A binder for this site has to cover the nonpolar side chains of exposed β-strands while accommodating the acidic and basic residues around them. The target was an NHL repeat-containing protein from Rotaria, possibly a single domain of it, and the binder was a 77-residue minibinder. All structures and outcomes here are computed predictions, untested by experiment.

Target: MGKGAKQGIVVAGGQEQSLTQLNKPEGVVVDQLGTVYVTDYGNHRIMRWPKGATQGSVIIGGNGYGAQSNQLSGPVGLSFDRHGNLYVTEFGNDRVQKFNIE

Starting binder: MSERLQDKAEKFLNKLLKYDGKNARKLKKIGMKLLAEKPLSKKEKEFFIKRLKKIKKYASKEEKKDIEELIEYIKNQ

Co-folded model of the target and the binder:
């Protein structure tokens, strides 16, 4: 943590996720509560930071890249609808996926 | 847009992505705007409507009605 604080945090098993652990983030949305959602393109996952949080959590993906429903391949686009659903598009898959984020 | 129509928009976007892969990036961008109810430009409307009409030609009777409803929503946006 000391000398390497600017380089991000390397964690065993990927449990702790700071902003410096993102890999080529592509998209960002902020909800009405101030929660930040990020497409972590290079790590094939969607991250969420509640307002004021210093550490985020993986909410979608992080299960290797691929086309299975629990996988992403280069997530790019994020969008909320009025019903609280989050839509995700990916560079590597020709689909849009809908997630109910409650 | 009603929740029913939004579900159909998602379904038809995925169908377009399956069959028109050369336009996948543009379809994703325009489709995401549509699902978020963000305004589409005139050119974006024309592009998406044209592709919806192509899949309508081979759609079931029920799907044809749903596609027509989506087209009207996009036109009247």
């Amino acid at each position: 943590m000391g000398k390497g604080a600017k380089q991000g945090i390397v964690v065993a098993g990927g449990q702790e996720q700071s902003l410096t652990q993102l890999n080529k983030p592509e998209g960002v949305v902020v909800d009405q509560l101030g929660t930040v959602y990020v497409t972590d393109y290079g790590n094939h996952r969607i991250m969420r930071w509640p307002k004021g949080a210093t550490q985020g959590s993986v909410i979608i993906g992080g299960n290797g890249y691929g086309a299975q429903s629990n996988q992403l391949s280069g997530p790019v686009g994020l969008s909320f609808d009025r019903h609280g659903n989050l839509y995700v598009t990916e560079f590597g898959n020709d689909r849009v996926q809908k997630f109910n984020i409650e | 847009m009603s929740e029913r129509l939004q579900d159909k928009a998602e379904k038809f976007l995925n169908k377009l992505l399956k069959y028109d892969g050369k336009n996948a990036r543009k379809l994703k961008k325009i489709g995401m705007k549509l699902l978020a109810e963000k305004p589409l430009s005139k050119k974006e409307k024309e592009f998406f409507i044209k592709r919806l009409k192509k899949i309508k030609k081979y759609a079931s009777k029920e799907e044809k009605k749903d596609i027509e409803e989506l087209i009207e929503y996009i036109k009247n946006q």

The binder's first helix ran past the target's His83, Tyr87, Val96 and Lys98, while its second crossed from Asp94 to Ser79 and led into a loop beside Arg82. Below, residues numbered 77 or higher belong to the target, and lower ones to the binder unless stated. Each variant was compared with the parent sequence, the best design so far, and its mutations were carried forward only if it did better.

## Variant 1: D7Q and R25M

The predicted effect of D7Q with R25M was a loss of binding. Asp7, in helix 1, had formed a salt bridge with the target's Lys98, which neutral Gln7 only grazed. In helix 2, Met25 did not maintain Arg25's contact with Phe91. Glu10 picked up a salt bridge to Lys98 and Gln6 a hydrogen bond to Tyr87, but these apparently did not compensate.

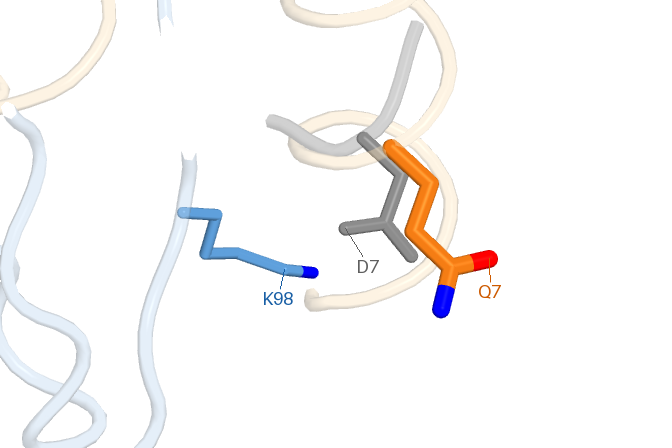
D7Q beside Lys98, with the old side chain gray, the new one orange and target residues blue. Throughout, dashed lines are the polar contacts of just the one model drawn; the description keeps to bonds found in a majority of the models.

## Variant 2: M1Q and E10D

With M1Q and E10D in place, modelled engagement of the target was far worse than the parent sequence's. The binder could no longer be placed reliably. Terminal Met1 had only brushed Arg82 and His83, whereas Glu10 lay against Tyr87 and Lys98. The shorter aspartate may have drawn charge into that patch, though neither mutation was tested alone.

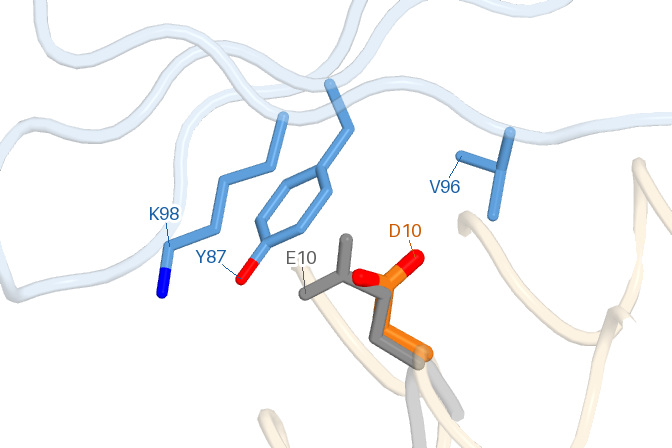
E10D overlaid on the parent's pose, with the target's Tyr87, Val96 and Lys98.

## Variant 3: M32L and A36G

Modelling indicated improved binding for M32L with A36G, and this variant became the parent sequence. Leu32, in helix 2, kept methionine's contacts with Gly77, Leu78, Ser79, Tyr87 and Thr89, gave up Val88, and added a backbone hydrogen bond with Ser79. Gly36, like alanine, only skimmed Ser79 and Phe80, while Leu35 gained contact with Val96. Together the compact side chains may have let the helix settle closer to the strands.

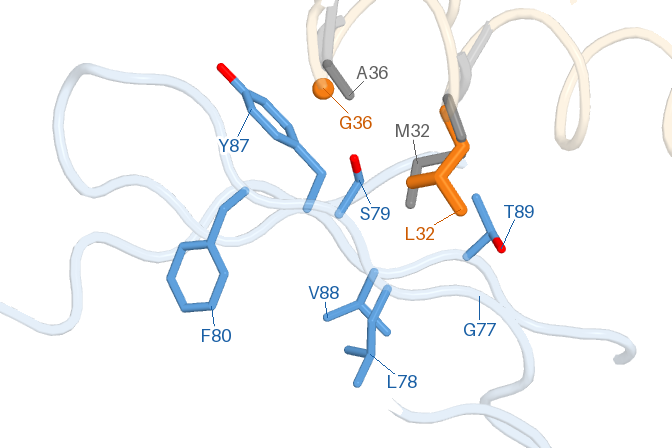
M32L and A36G with the target's Gly77 to Phe80 and Tyr87 to Thr89.

## Variant 4: L17F and E37D

With L17F and E37D, the binder was predicted to hold the target less firmly. Phe17, in helix 1, retained leucine's contacts with Asp94 and Arg95 and added Val96. In the loop, however, Asp37 hardly reached Arg82, with which Glu37 had made a salt bridge and a hydrogen bond to the backbone. That shortened reach seemed the likelier cause.

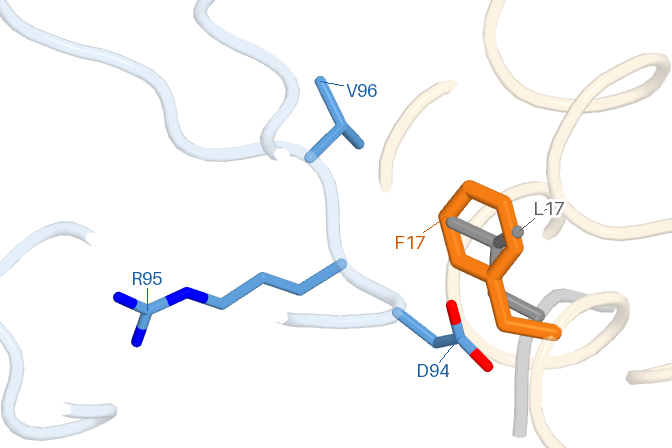
L17F beside the target's Asp94, Arg95 and Val96.

## Variant 5: E3R and E37Q

After E3R and E37Q, the expected affinity was much lower. No dependable binding arrangement emerged. Glu3, in helix 1, had rested against His83, and Glu37 had paired with Arg82. Removing both acids and adding an arginine probably suited this basic target loop poorly.

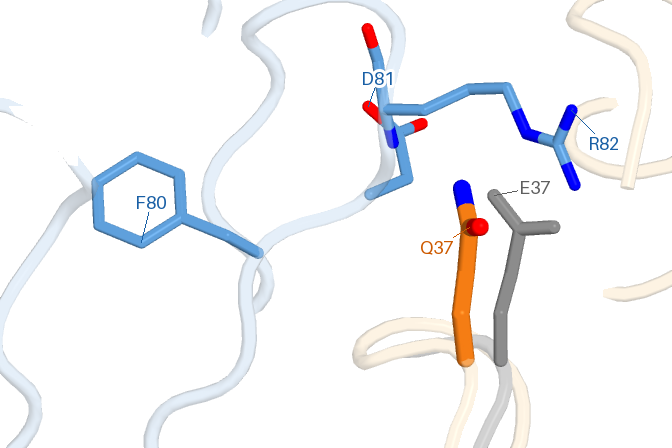
E37Q superposed on the parent's pose, near the target's Phe80, Asp81 and Arg82.

## Variant 6: K28Q

For K28Q, the binding prediction was a loss. Lys28, in helix 2, had lain against Thr89, hydrogen-bonded to the backbone of Glu90 and Asn93, and formed a salt bridge with Asp94. Gln28 kept Thr89 and Glu90 and exchanged Asn93 for Arg95, but lost the salt bridge, and Ala24 also left Asp94. Neutral hydrogen bonding appeared to be an incomplete substitute for lysine's ammonium group.

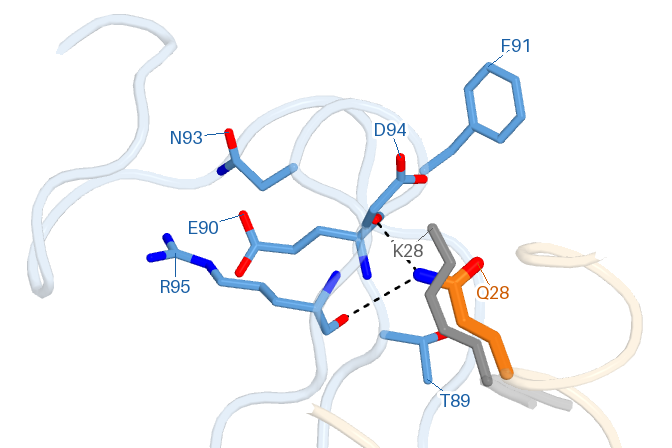
K28Q among the target's Thr89, Glu90, Phe91, Asn93, Asp94 and Arg95.

## Variant 7: E10Y and G36F

Once E10Y and G36F were in place, the target was engaged far less well in the model. The binder's position became uncertain. Tyrosine replaced the glutamate against Tyr87 and Lys98, and phenylalanine replaced a glycine at the edge of Ser79 and Phe80. Either ring could have crowded the interface.

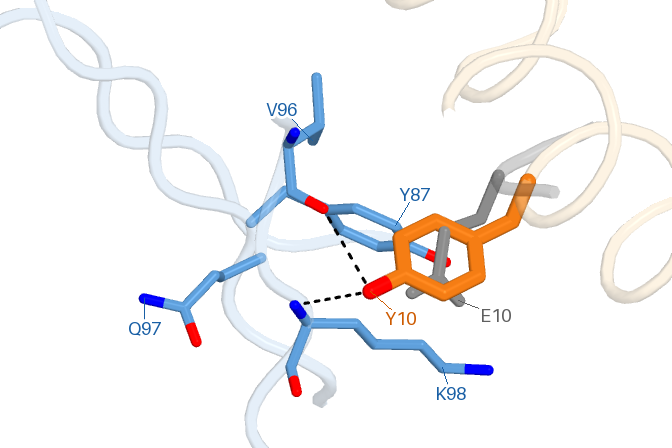
E10Y with the target's Tyr87, Val96, Gln97 and Lys98.

## Variant 8: L35E

The model returned severely impaired binding for L35E. It found no convincing placement for the binder. Leu35, in helix 2, had covered Tyr87 and Val96, so this lone mutation suggested that the patch would not accept a carboxylate, which is costly to strip of water.

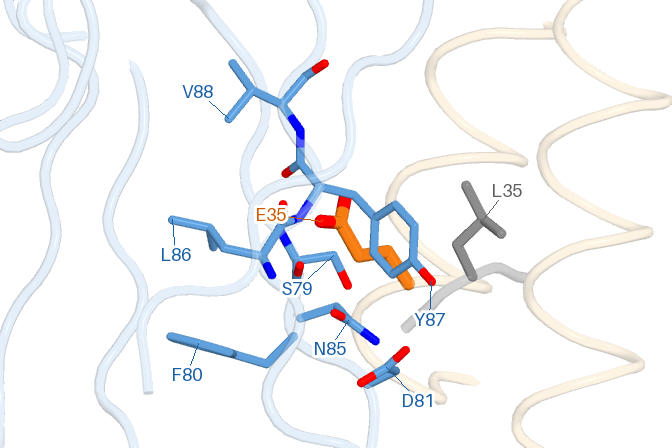
L35E laid onto the parent's pose, near the target's Ser79 to Asp81 and Asn85 to Val88.

## Variant 9: A24V and G36N

Carrying A24V and G36N, the binder had a much weaker predicted hold on the target. Its bound orientation was unresolved. Ala24, in helix 2, had sat against Asp94, and Gly36 next to Ser79 and Phe80. Both mutations added bulk, and both residues suit helices poorly, so crowding and distortion were each plausible.

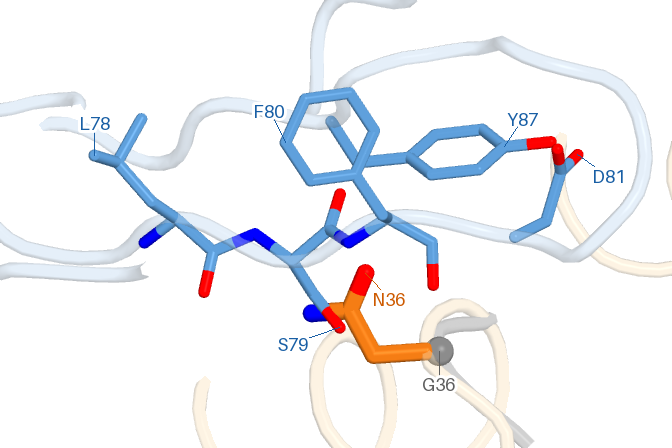
G36N overlaid on the parent's pose, with the target's Leu78 to Asp81 and Tyr87.

## Variant 10: E10F and K28A

After E10F and K28A, the computed affinity was lower. Phe10 kept Tyr87 and Lys98 and spread onto the target's Lys6, Val96 and Gln97. Ala28 retained Thr89 but none of lysine's polar bonds, and Met1 and Glu3 lost their backbone hydrogen bonds with His83. An aromatic ring could therefore fit at position 10, but any benefit may have been masked by the missing lysine.

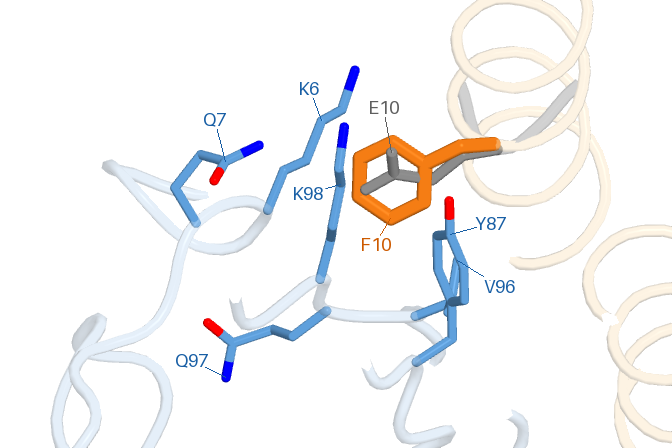
E10F with the target's Lys6, Gln7, Tyr87 and Val96 to Lys98, the parent superposed on the new pose.

## Variant 11: G21L and K28E

The predicted result of G21L with K28E was a large loss of binding. The complex had no well-defined arrangement. Glu28 would bring negative charge to Asp94 and the backbone carbonyls that had received lysine, making repulsion likely. Replacing Gly21, which just bordered Asp94, may also have strained the loop between the helices.

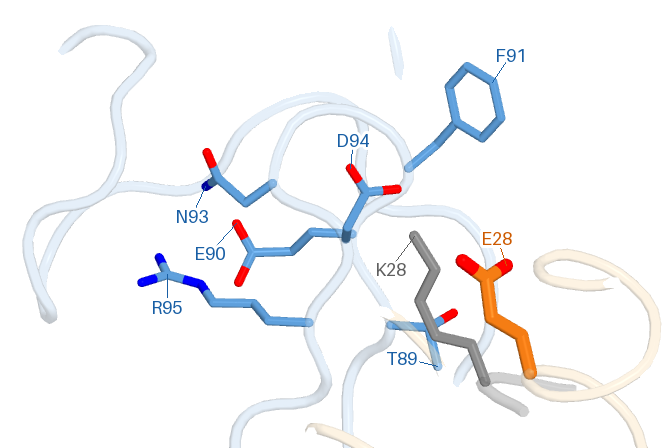
K28E with the target's Thr89 to Phe91 and Asn93 to Arg95.

## Variant 12: L17V and L35A

With L17V and L35A in place, predicted engagement fell far below that of the parent sequence. The model could not settle on a bound position. Leu17 had lain along Asp94 and Arg95, and Leu35 over Tyr87 and Val96. Shortening both probably removed nonpolar surface needed for the interface or the binder's own fold.

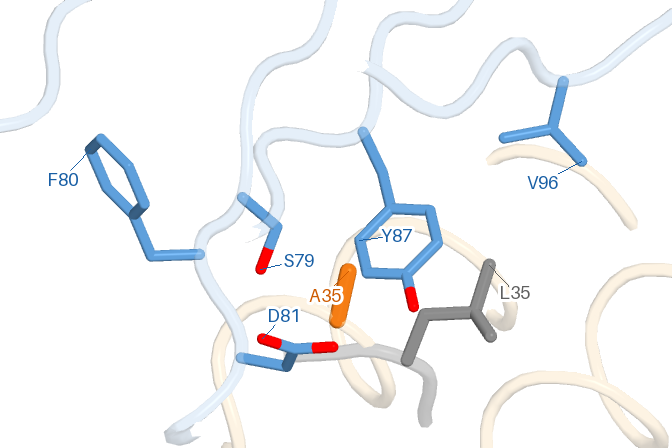
L35A laid onto the parent's pose, near the target's Ser79 to Asp81, Tyr87 and Val96.

## Variant 13: E10L

The model gave improved binding for E10L, which joined the parent sequence. Leu10 preserved glutamate's contacts with Tyr87 and Lys98 and added Val96, although Leu35 lost touch with that valine. Despite the nearby lysine, this spot seemed to favor a hydrocarbon side chain, presumably because it offers an aromatic ring, a valine and lysine's aliphatic stem.

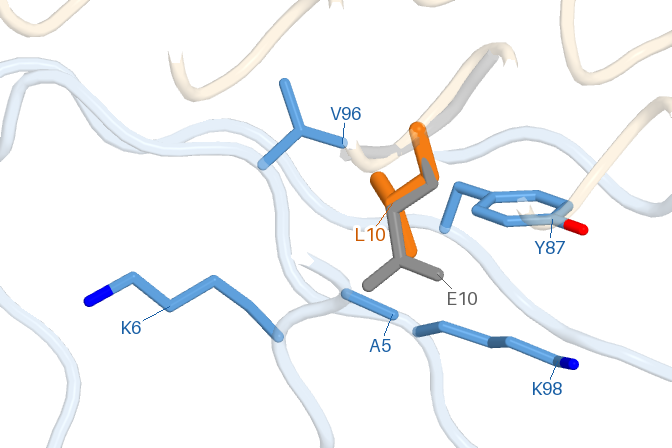
E10L with the target's Ala5, Lys6, Tyr87, Val96 and Lys98, the parent overlaid on the new pose.

## Variant 14: K11E and L13T

With K11E and L13T, the binder was predicted to hold the target more firmly, and both mutations entered the parent sequence. Both lay in helix 1. Neither lysine nor glutamate at position 11 made lasting contact, and Thr13 only grazed Val96, against which Leu13 had rested. The contacts did not explain the gain.

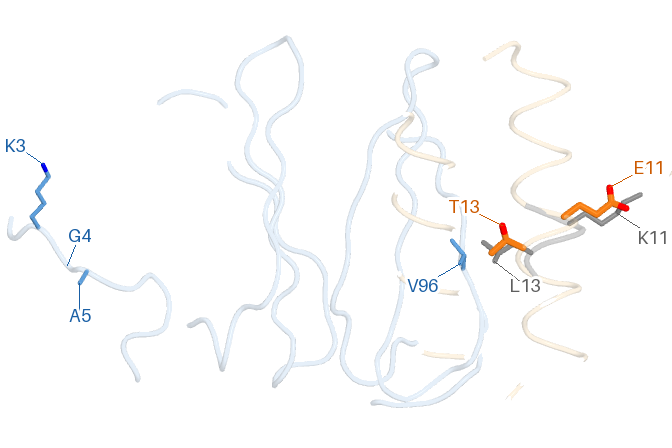
K11E and L13T with the target's Lys3, Gly4, Ala5 and Val96.

## Variant 15: L17Y and K28D

Following L17Y and K28D, the expected affinity was far lower. No trustworthy complex was obtained. As with Glu28, an acid replaced the partner of Asp94, probably repelling it. The larger tyrosine, substituted for leucine beside Asp94 and Arg95, could not be judged separately.

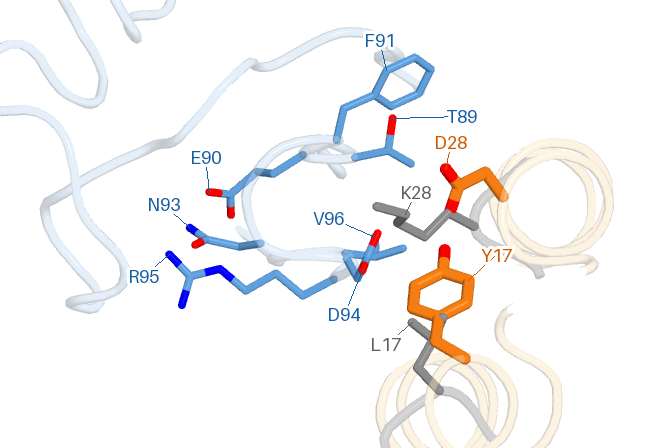
K28D and L17Y with the target's Thr89 to Phe91 and Asn93 to Val96.

## Variant 16: E37P

The binding prediction for E37P was a loss. Pro37 gave up the salt bridge with Arg82 and made only glancing contact with Ser79 and Phe80, while Ala24 left Asp94. This single mutation supported a role for the charge pair, though proline may also have reshaped the loop.

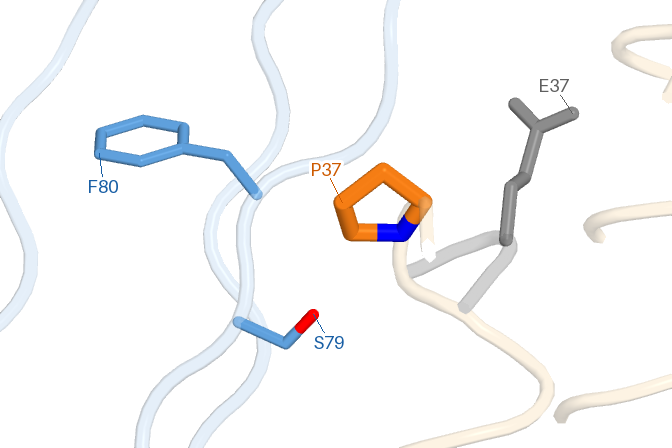
E37P near the target's Ser79 and Phe80, with the parent laid onto the new pose.

## Variant 17: R25F and K28R

With R25F and K28R in place, the modelled binder engaged the target far worse than the parent sequence did. Phe25 lost Arg25's contact with Phe91. Arg28 touched Thr89 and Phe91 and kept the Asp94 salt bridge, but dropped the hydrogen bonds to the backbone of Glu90 and Asn93. Leu10 also left Tyr87, and Ala24 left Asp94. Positive charge at position 28 was not enough in this pair, perhaps because the broad guanidinium group fitted poorly.

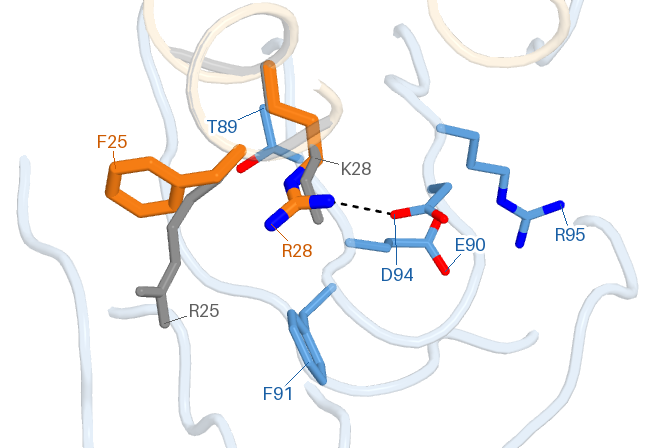
K28R and R25F with the target's Thr89 to Phe91, Asp94 and Arg95, the parent superposed on the new pose.

## Variant 18: E37R and K38L

Modelling showed impaired binding for E37R with K38L. Arg37 put positive charge close to Arg82, where there had been a salt bridge, and Met1 lost its backbone hydrogen bond with His83. Loop position 38 made no persistent contact as lysine or leucine, so the charge reversal was the more likely cause.

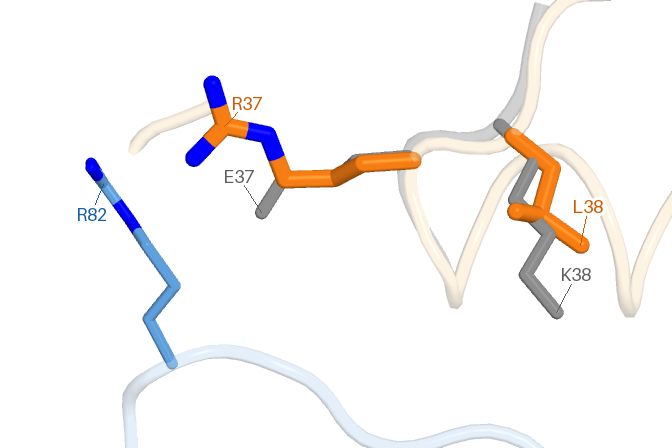
E37R and K38L beside the target's Arg82, with the parent overlaid on the new pose.

## Variant 19: Q6K

With Q6K, the binder's predicted hold on the target was much weaker. Lys6, in the binder's first helix, kept glutamine's contact with Asp81 and added a salt bridge to it. However, Glu3 came close to that same acid, and the Met1–His83, Leu10–Tyr87 and Glu37–Arg82 interactions disappeared. The new charge pair seemed to come at the price of a shifted interface.

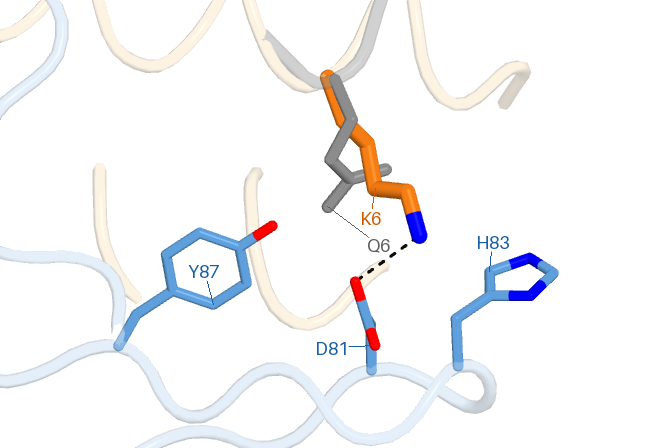
Q6K with the target's Asp81, His83 and Tyr87, the parent laid onto the new pose.

## The resulting design

The best design was variant 14, which carried E10L, K11E, L13T, M32L and A36G. Its predicted binding was far better than the starting binder's, and its interface was modelled with confidence.

Final binder: MSERLQDKALEFTNKLLKYDGKNARKLKKIGLKLLGEKPLSKKEKEFFIKRLKKIKKYASKEEKKDIEELIEYIKNQ

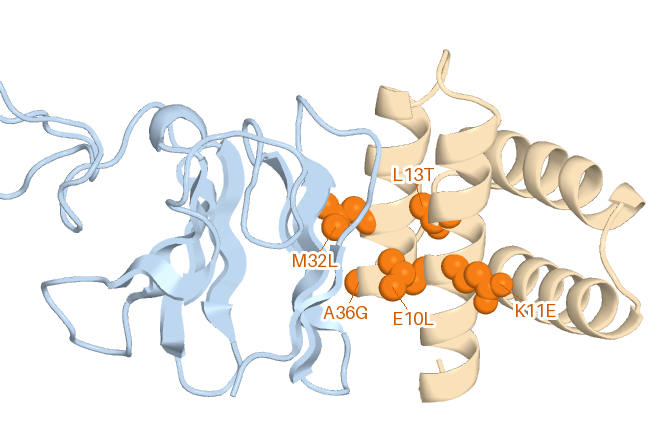
The final complex, with the target pale blue, the binder pale orange and side chains that differ from the start as orange spheres.

## What the target wants

The predictions favored nonpolar cover for the strands, with Leu10 over the target's Tyr87, Val96 and Lys98, Leu32 across Gly77 to Ser79, Tyr87 and Thr89, and Leu35 on Tyr87. Leu17 against Asp94 and Arg95, and small residues at positions 24 and 36, also looked worth keeping, although they were changed only in pairs.

Around that center, the predictions favored lysine at position 28, which met both Asp94 and the backbone of Glu90 and Asn93, and glutamate at 37, long enough to reach Arg82. Asp7 paired with Lys98 and Arg25 lay against Phe91, with less direct evidence for either. Asn14's hydrogen bond to the Val96 backbone was never probed.

The modelled losses argued against an acid at 28 or 35, bulk at 36, a positive charge facing Arg82, and lysine in place of Gln6. A new contact was a poor guide unless the rest of the interface survived it.